Client: What is the target, and where does the antibody Fv sit on it?

Consultant: It is the UPF0102 protein SAMN04488698_101250 from Halobacteroidaceae, possibly just one domain. The site spans strands, loops and parts of helices. Every structure and outcome here is computed, and none is measured in an assay.

Client: The target sequence is: MLNKQELGKYGEEIATKYLKENSYQIVQRNYRCRFGEIDIIAYKDNYLIFVEVKTKQNDKFGSPQAEVNLRKQKKLQQLARYYISQNQDQNIDFRFDVIGIMYRGVEDYKLSHLENAFLV

The starting design is: VH: EVQLQQSGAELVRPGASVKLSCTASGFKITFNFIHWVKQRPEQGLEWIGRIYLFDGQIEYDPSFQGKATITADTSSNTAYLELSSLTSEDTAVYYCTRPLLRIPLPFDYWGQGTSVTVSS VL: DIQMTQSPASLSASVGETVTITCRASGNVKKWLAWYQQKQGKSPQLLVYNANKLADGVPSRFSGSGSGTQYSLKINSLQPEDFGSYYCQHYGGADEYTFGGGTKLEVK

This is the structural model for those sequences.
Amino acid sequence: MLNKQELGKYGEEIATKYLKENSYQIVQRNYRCRFGEIDIIAYKDNYLIFVEVKTKQNDKFGSPQAEVNLRKQKKLQQLARYYISQNQDQNIDFRFDVIGIMYRGVEDYKLSHLENAFLV
Amino acid sequence: EVQLQQSGAELVRPGASVKLSCTASGFKITFNFIHWVKQRPEQGLEWIGRIYLFDGQIEYDPSFQGKATITADTSSNTAYLELSSLTSEDTAVYYCTRPLLRIPLPFDYWGQGTSVTVSS
Amino acid sequence: DIQMTQSPASLSASVGETVTITCRASGNVKKWLAWYQQKQGKSPQLLVYNANKLADGVPSRFSGSGSGTQYSLKINSLQPEDFGSYYCQHYGGADEYTFGGGTKLEVK
């Protein structure tokens, strides 16, 4: 079984593969600034998409979206605006997505992708 | 406006190292991706890697791991490419480049290239 | 990793002719593909991105097309300034930047 750190890395790899298969361009992974960290930054259809990946081995605490509380949402909003403000060459919209992964074993997982998971 | 000015041609001996520079004007390299590309005589273009200086993330093509080291300096607005243990296979023109958008889309801003010749 | 196979490696044509250069990917690149022109002694210049979008300032005689694993660059009514080398490039991920081998377009 995977420890928590290994589980998170595996989930992020699964999410990255899923996004590529669905025609997203992967811009950056594991971006950090003073406001926090975001797992994946992707691009599609003139949207810059900030993706939070939630990976679990059981469903004890409900859906992955239920784990992005208001405090985390606010930090992600600050992070996204900071990231975008550093690029004066672009006129681009952005959004937040959540990818939830229920990992149950090797090649036994379920993935959900919630687009526009919370307001900007 | 946006320009990338590269250092001059290098004539170096096998086994030595060389450090190439790429100075940006019209934008801050700190908040932009800077890529390096190799072009050998009569051959195609090869992506070496990229740096996002703000969060310190550097990505290399696997074939350049151990050969290339990408760094950057905020105060001089300059990115660097260091090539080690030079061989005749390293004789090439080396370009620095920035994507059209801050997002890693195709390369629209190219430096003029630096010729490196490895000769005894 | 995605490999890009570009053909032909060289091509001779006359001013006024129409030519097509192709690029085949080893896997689906989802239209994250660009075309560059490089004239002798110059840096590459972006022609087409996202498979079929012309970069600013590029003449309409250039067009890109394709999907999945097969992509093409078409140049209608060649002009003297169009001779040089052409490269396709995949750019689908943070570490996925792969160029085709190039096509040298020479005057007949």
């Amino acid at each position: 079984m995977l420890n928590k750190q290994e589980l998170g890395k595996y989930g992020e790899e699964i999410a990255t593969k899923y996004l590529k298969e669905n025609s997203y361009q992967i811009v950056q992974r594991n971006y950090r600034c003073r406001f926090g960290e975001i797992d994946i930054i992707a691009y599609k259809d003139n949207y810059l998409i900030f993706v939070e990946v939630k990976t679990k081995q059981n469903d004890k605490f409900g859906s992955p979206q239920a784990e992005v509380n208001l405090r985390k949402q606010k930090k992600l909003q600050q992070l996204a605006r900071y990231y975008i403000s550093q690029n004066q060459d672009q006129n681009i919209d952005f959004r937040f997505d959540v990818i939830g992964i229920m990992y149950r074993g090797v090649e036994d997982y379920k993935l959900s992708h919630l687009e526009n998971a919370f307001l900007v | 406006e946006v320009q990338l000015q590269q250092s001059g041609a290098e004539l170096v001996r096998p086994g030595a190292s060389v450090k190439l520079s790429c100075t940006a004007s019209g934008f801050k390299i700190t908040f932009n991706f800077i890529h390096w590309v190799k072009q050998r005589p009569e051959q195609g273009l090869e992506w070496i890697g990229r740096i996002y200086l703000f969060d310190g993330q550097i990505e290399y093509d696997p074939s350049f791991q151990g050969k290339a080291t990408i760094t950057a300096d905020t105060s001089s607005n300059t990115a660097y490419l260091e090539l080690s243990s030079l061989t005749s296979e390293d004789t090439a023109v080396y370009y620095c480049t920035r994507p059209l958008l801050r997002i890693p889309l195709p390369f629209d801003y190219w430096g003029q290239g630096t010729s490196v010749t490895v000769s005894s | 990793d995605i490999q890009m196979t570009q053909s032909p490696a060289s091509l001779s044509a006359s001013v006024g002719e129409t030519v097509t250069i192709t690029c085949r990917a080893s896997g689906n690149v989802k239209k994250w593909l660009a075309w560059y022109q490089q004239k002798q002694g110059k840096s590459p210049q972006l022609l087409v991105y996202n498979a079929n979008k012309l970069a600013d300032g590029v003449p309409s005689r250039f067009s890109g097309s394709g999907s999945g694993t097969q992509y093409s660059l078409k140049i209608n009514s060649l002009q003297p300034e169009d001779f040089g080398s052409y490269y396709c490039q995949h750019y689908g991920g943070a570490d996925e930047y792969t160029f085709g081998g190039g096509t040298k377009l020479e005057v007949k």

Consultant: Numbering runs sequentially along each chain. Antibody residues are marked heavy or light; all others are the target's. Each step modifies the working design, the best so far.

Client: What happens with heavy F31L, heavy L105F and light G92L?

Consultant: Predicted affinity decreases sharply, so we keep the start. Heavy Phe31 originally rests on Gln86, heavy Leu105 grazes Gln25, and light Gly92 pairs backbones with Ile26. The variant has no reliable placement, so the cause is unclear.

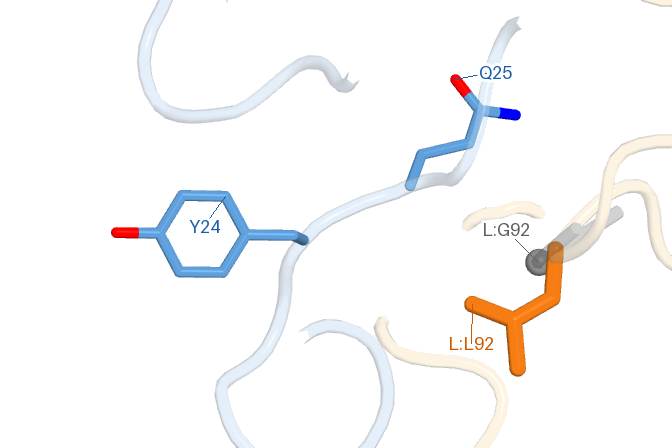
Light G92L beside Tyr24 and Gln25, with old side chains gray, new ones orange and target residues blue. The close-ups each come from a single predicted structure, whose polar contacts are dashed; the description keeps to bonds found in a majority of the models.

Client: And light K30H with light Y91V?

Consultant: This is predicted to bind much more tightly and becomes the working design. In CDR-L1, light Lys30 hydrogen-bonds to the Glu21 backbone; histidine instead bonds to the Lys20 backbone and Ser23, perhaps anchoring the loop better. Light Val91 gives up tyrosine's packing on Gln25 but keeps the backbone bond. Either replacement could be responsible.

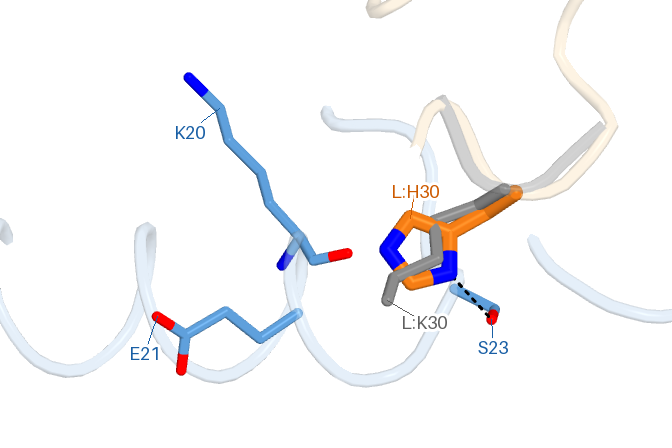
Light K30H with Lys20, Glu21 and Ser23.

Client: What about heavy D55E and light H30S?

Consultant: Expect a far weaker binder; neither is kept. Heavy Asp55 bonds to Gln28, and light His30 to Lys20 and Ser23. Changing their reach might disrupt those bonds, but the new complex is too uncertain to tell.

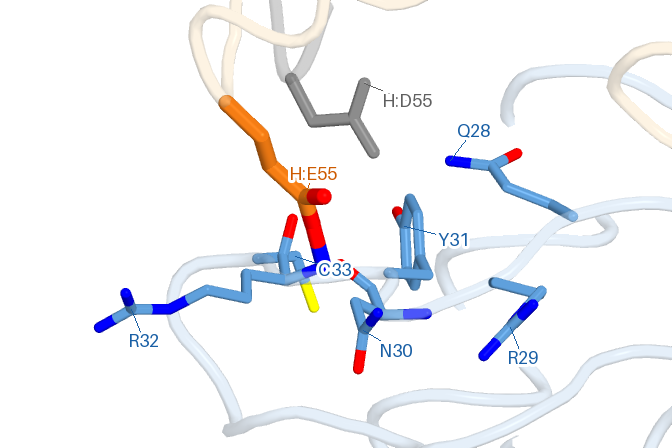
Heavy D55E near Gln28, Arg29 and Tyr31.

Client: How do heavy L101G, light G92P and light A94I fare?

Consultant: Predicted affinity increases, and all three carry forward. In CDR-L3, light Ile94 retains alanine's backbone pairing with Ile26 and extends the packing to Gln28 and Arg29, plausibly through its larger branched side chain. The other two positions make only slight contact before and after. The Lys20 salt bridge passes from light Glu96 to light Asp95.

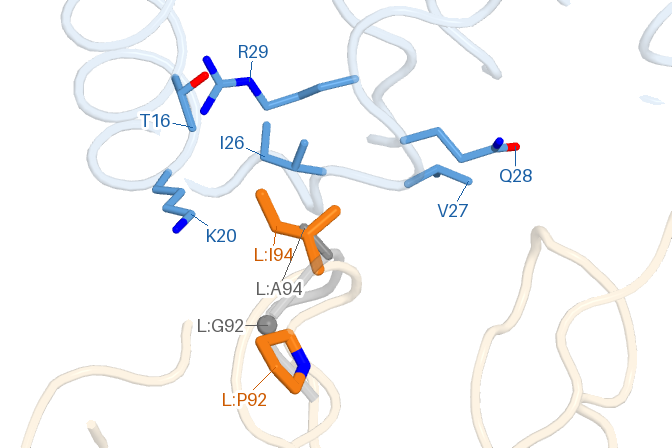
Light A94I and G92P around Ile26, Gln28 and Arg29.

Client: Suppose we make heavy F31W, D55S and R98K.

Consultant: That is predicted to bind much more weakly, so we drop it. Heavy Trp31 adds a hydrogen bond to the existing Gln86 packing, the other two positions hardly engage, and heavy Leu105 leaves Gln25. These contacts don't explain so large a decline.

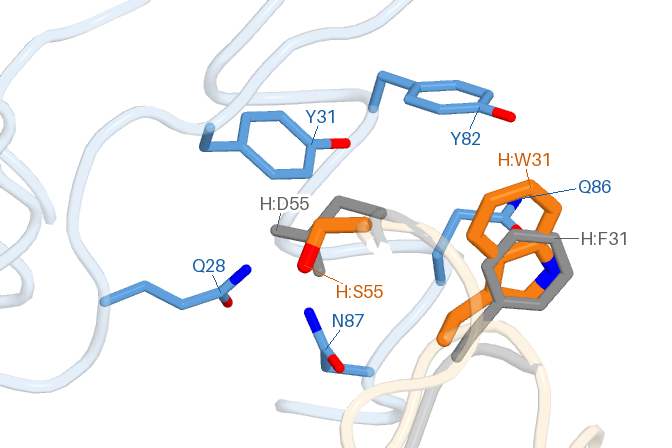
Heavy F31W and D55S near Gln28, Tyr31 and Gln86.

Client: And heavy I29S, Y52F and R102M?

Consultant: We get a stronger predicted binder, our new working design. In CDR-H3, heavy Met102 keeps arginine's packing on Tyr83, forgoes its Asp89 salt bridge and bonds to Asn87 through its own backbone. Heavy Phe52 covers Gln28 and Tyr31 as tyrosine does, while heavy Ser29 merely brushes Gln86. Unchanged heavy Phe31 gains Tyr31, Tyr82 and Tyr83, an aromatic cluster that may contribute.

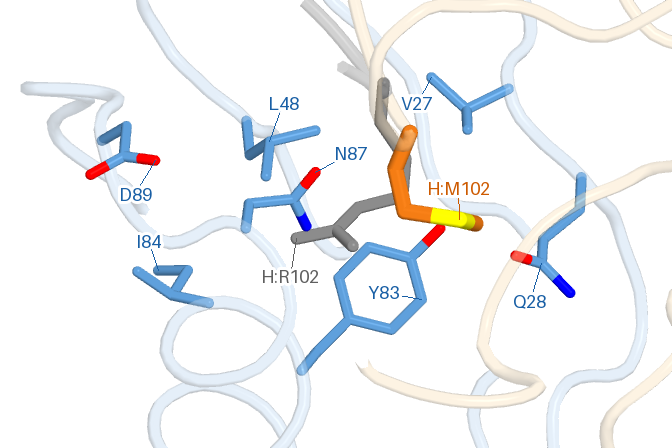
Heavy R102M near Tyr83, Asn87 and Asp89.

Client: What of heavy F52Y with light I94A?

Consultant: Predicted affinity decreases, so both reversions are discarded. Heavy Tyr52 keeps the same partners, but light Ala94 cannot reach Arg29, and heavy Phe31 loses the tyrosine cluster. Reduced packing is a plausible cause.

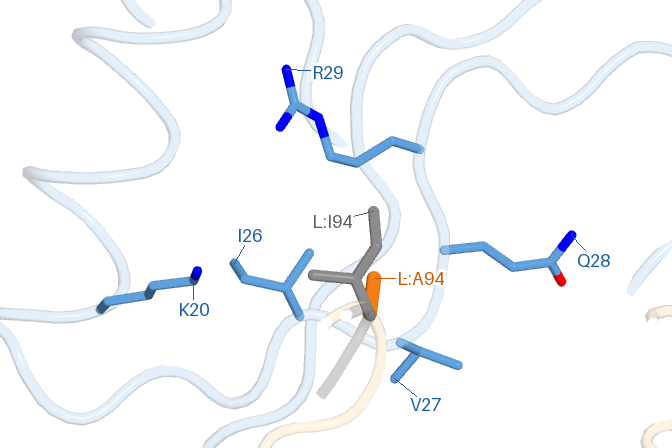
Light I94A beside Ile26 and Arg29.

Client: Next, heavy F31N and M102R?

Consultant: Predicted affinity is essentially unchanged, and the working design stands. Heavy Asn31 abandons the tyrosines, while heavy Arg102 keeps Tyr83 and Asn87 and adds Gln86. Fresh packing by heavy Phe54, Leu100 and Ile103 may compensate, so a ring at heavy 31 seems dispensable here.

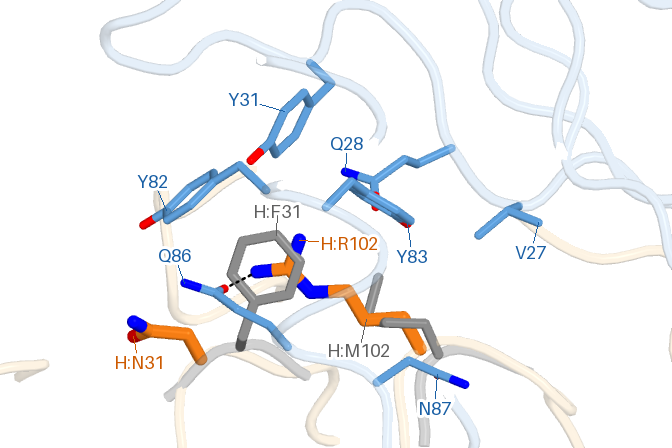
Heavy M102R and F31N among Tyr31, Tyr82, Tyr83 and Gln86.

Client: Consider heavy S29T, heavy F31L and light V91E.

Consultant: The result is expected to be a much weaker binder and is set aside. Heavy Thr29 makes no lasting contact. Heavy Leu31 holds Tyr83 but loses Tyr31 and Tyr82, and heavy Phe52 and Phe54 also leave Tyr31. Light Glu91 preserves the Gln25 backbone bond, though its charge may be awkward there.

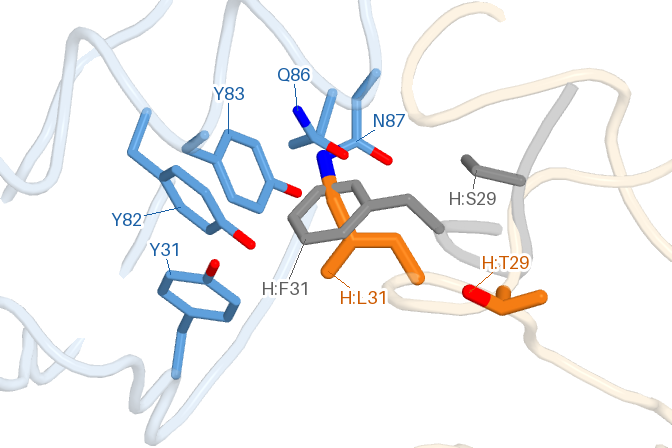
Heavy F31L and S29T near Tyr31, Tyr82, Tyr83 and Gln86.

Client: How about heavy F33L, light H30R and light G93D?

Consultant: They are predicted to bind more weakly together, so none stays. Light Asp93 gains salt bridges to Lys20 and Arg29, but light Arg30 lacks histidine's Ser23 bond, and heavy Leu33 loses phenylalanine's contact with Gln28. The new charge pairs apparently don't cover the losses.

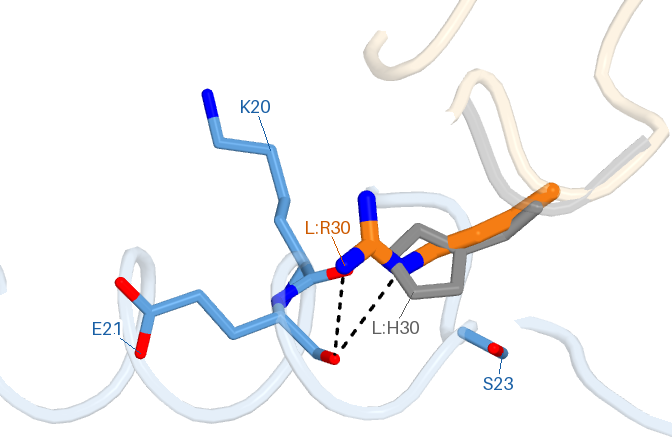
Light H30R with Lys20, Glu21 and Ser23.

Client: And heavy G101L, light H30K and light I94E?

Consultant: Predicted affinity decreases, leaving the working design as it is. Heavy Leu101 adds packing on Asn87 and Gln90, and light Glu94 adds salt bridges to Lys20 and Arg29. Light Lys30, however, makes neither of histidine's hydrogen bonds, which may matter more.

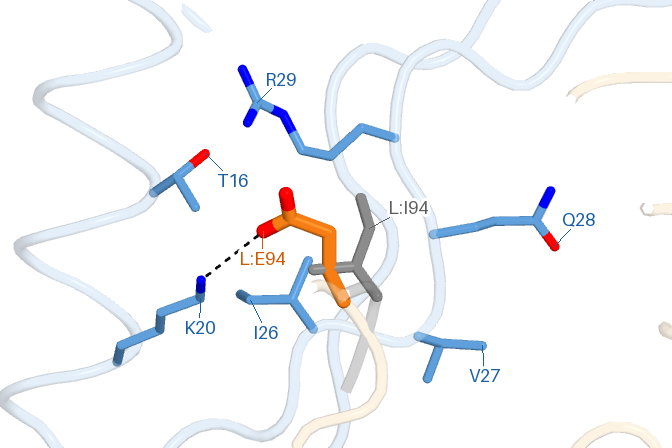
Light I94E near Lys20, Ile26 and Arg29.

Client: What follows from heavy R50E, P104M and L105E?

Consultant: A far weaker binder is expected, and we pass on it. None of the new residues holds the target. Heavy Arg50's bond to the Val27 backbone disappears, as does heavy Leu105's packing on Gln25 and Val27. Glutamate cannot donate that bond and probably suits the valine surface poorly.

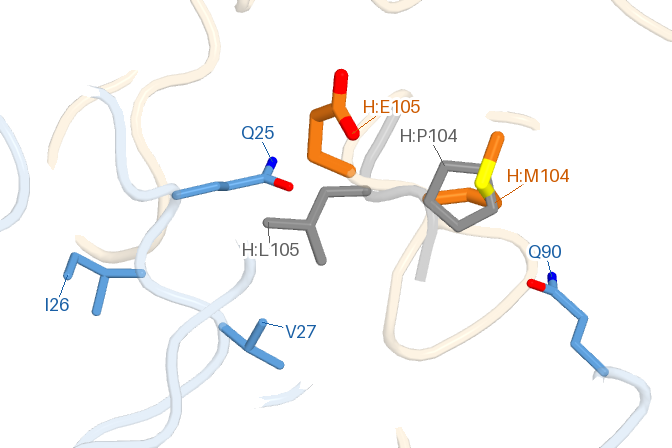
Heavy L105E and P104M near Gln25, Val27 and Gln90.

Client: Take heavy F52L with heavy G101L.

Consultant: Predicted affinity decreases steeply; neither is adopted. Heavy Leu101 gains Asp89 and Gln90, but in CDR-H2, heavy Leu52 loses Tyr31 and only skims Gln28, while heavy Phe54 also leaves Tyr31. A flat ring seems to fit better at heavy 52.

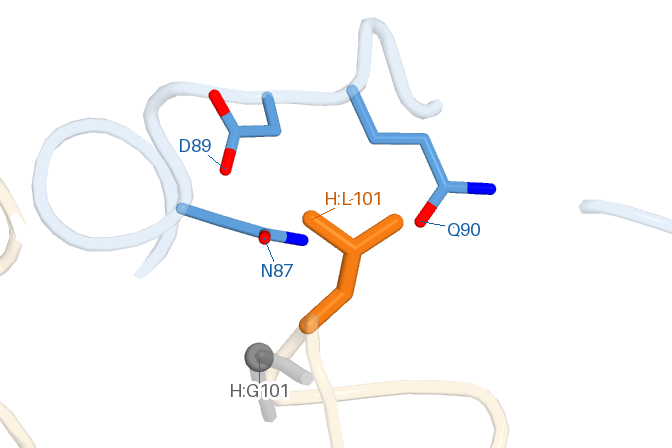
Heavy G101L beside Asn87, Asp89 and Gln90.

Client: What about heavy K28R, heavy F31M and light G93P?

Consultant: This is predicted to bind far more weakly and is not kept. In the working design, heavy Lys28 bonds to Gln88, heavy Phe31 meets the tyrosines and light Gly93 hardly engages. The variant yields no trustworthy arrangement, leaving the reason open.

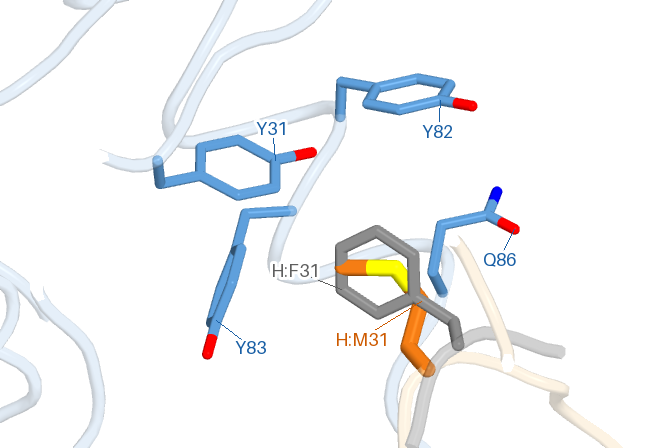
Heavy F31M near Tyr31, Tyr82, Tyr83 and Gln86.

Client: And heavy F33M, heavy I103T and light I94E?

Consultant: Expect a weaker binder, so the working design stays. Heavy Met33 loses Gln28, and heavy Thr103, smaller and more polar than isoleucine, keeps Tyr43 and Ile92 but loses Leu48. That thinner packing may outweigh light Glu94's salt bridge with Arg29.

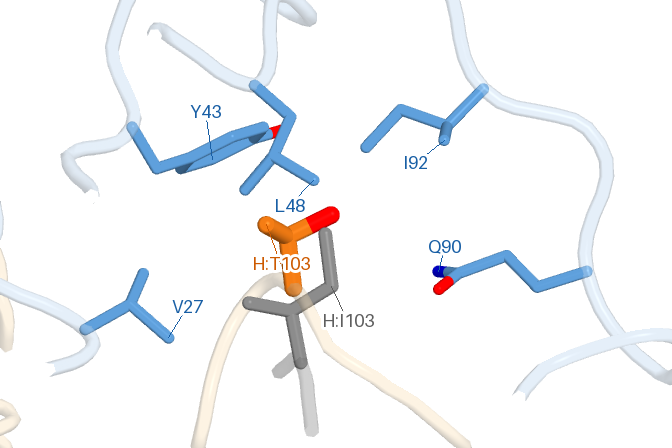
Heavy I103T among Tyr43, Leu48 and Ile92.

Client: How do heavy F31A, heavy F52L and light W32F compare?

Consultant: Predicted affinity decreases greatly, and we discard them. The antibody shifts position, with heavy Ala31 and Leu52 both off Tyr31. Light Phe32 loses tryptophan's packing on Tyr43 and, lacking a ring NH, its bond to the Ser23 backbone.

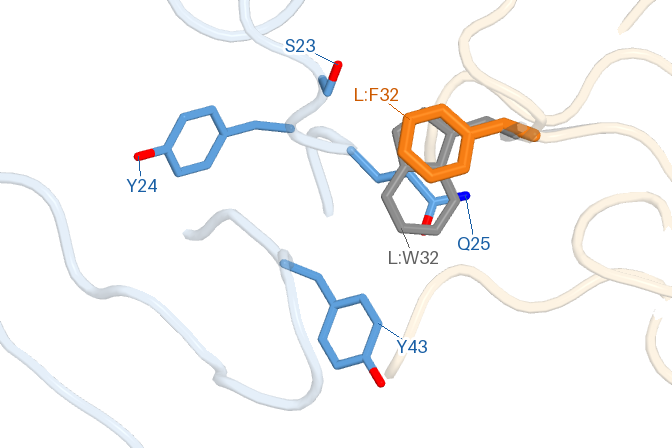
Light W32F with Ser23, Tyr24, Gln25 and Tyr43.

Client: And heavy M102L, light W32L and light P92W?

Consultant: These are predicted to bind much more weakly and are dropped. Light Leu32 retains only Gln25 from tryptophan's broad footprint. Light Trp92 reaches Lys20 and Tyr24 but loses the Ile26 backbone pairing, and heavy Leu102 keeps Tyr83 without the Asn87 bond. Any of these losses could contribute.

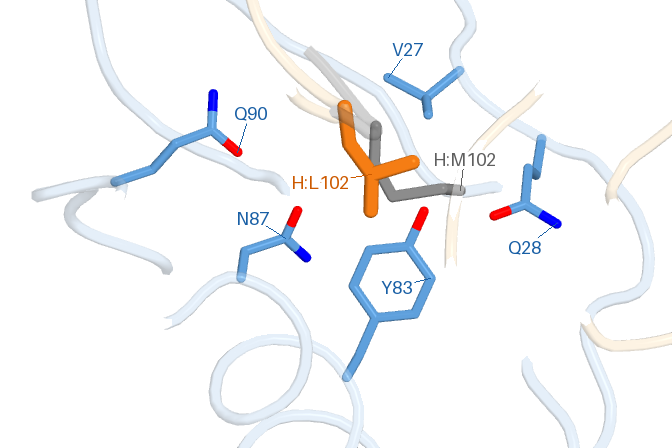
Heavy M102L near Tyr83 and Asn87.

Client: Which design is best overall?

Consultant: The one carrying heavy I29S, Y52F, L101G and R102M with light K30H, Y91V, G92P and A94I. It is predicted to bind much more tightly than the start, with a confidently modelled interface.

Its sequence is: VH: EVQLQQSGAELVRPGASVKLSCTASGFKSTFNFIHWVKQRPEQGLEWIGRIFLFDGQIEYDPSFQGKATITADTSSNTAYLELSSLTSEDTAVYYCTRPLGMIPLPFDYWGQGTSVTVSS VL: DIQMTQSPASLSASVGETVTITCRASGNVHKWLAWYQQKQGKSPQLLVYNANKLADGVPSRFSGSGSGTQYSLKINSLQPEDFGSYYCQHVPGIDEYTFGGGTKLEVK

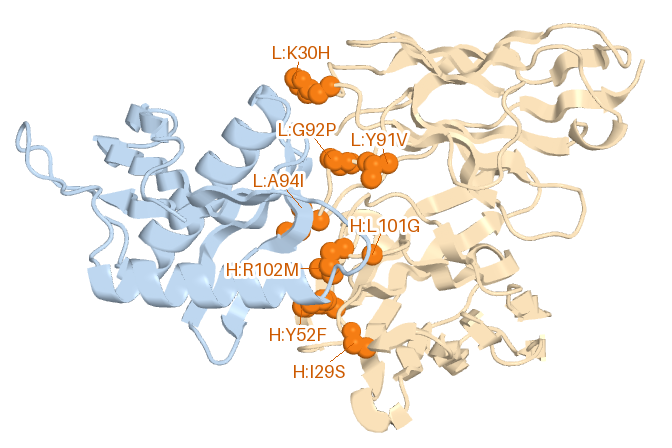
The final complex, with the target pale blue, the antibody pale orange and side chains differing from the start as orange spheres.

Client: So what does this target want?

Consultant: The predictions favor backbone bonds from light 91, 92 and 94 to the strand at Gln25 and Ile26, with isoleucine at light 94 reaching Arg29. Nearby, they favor light His30 bonding to Lys20 and Ser23, and light Trp32 spanning Ser23 to Tyr43. On the heavy chain, they favor rings at 33 and 52 against Gln28, Arg50 bonding to Val27, and hydrophobic Ile103 and Leu105. Heavy Phe31 and Met102 cover Tyr83, though asparagine and arginine together do about as well.

They disfavor shrinking light Trp32, removing the rings at heavy 33 or 52, putting glutamate at heavy 50 and 105, and trading packing or hydrogen bonds for salt bridges to Lys20 and Arg29. Since every step combines replacements, each single-position preference remains an inference.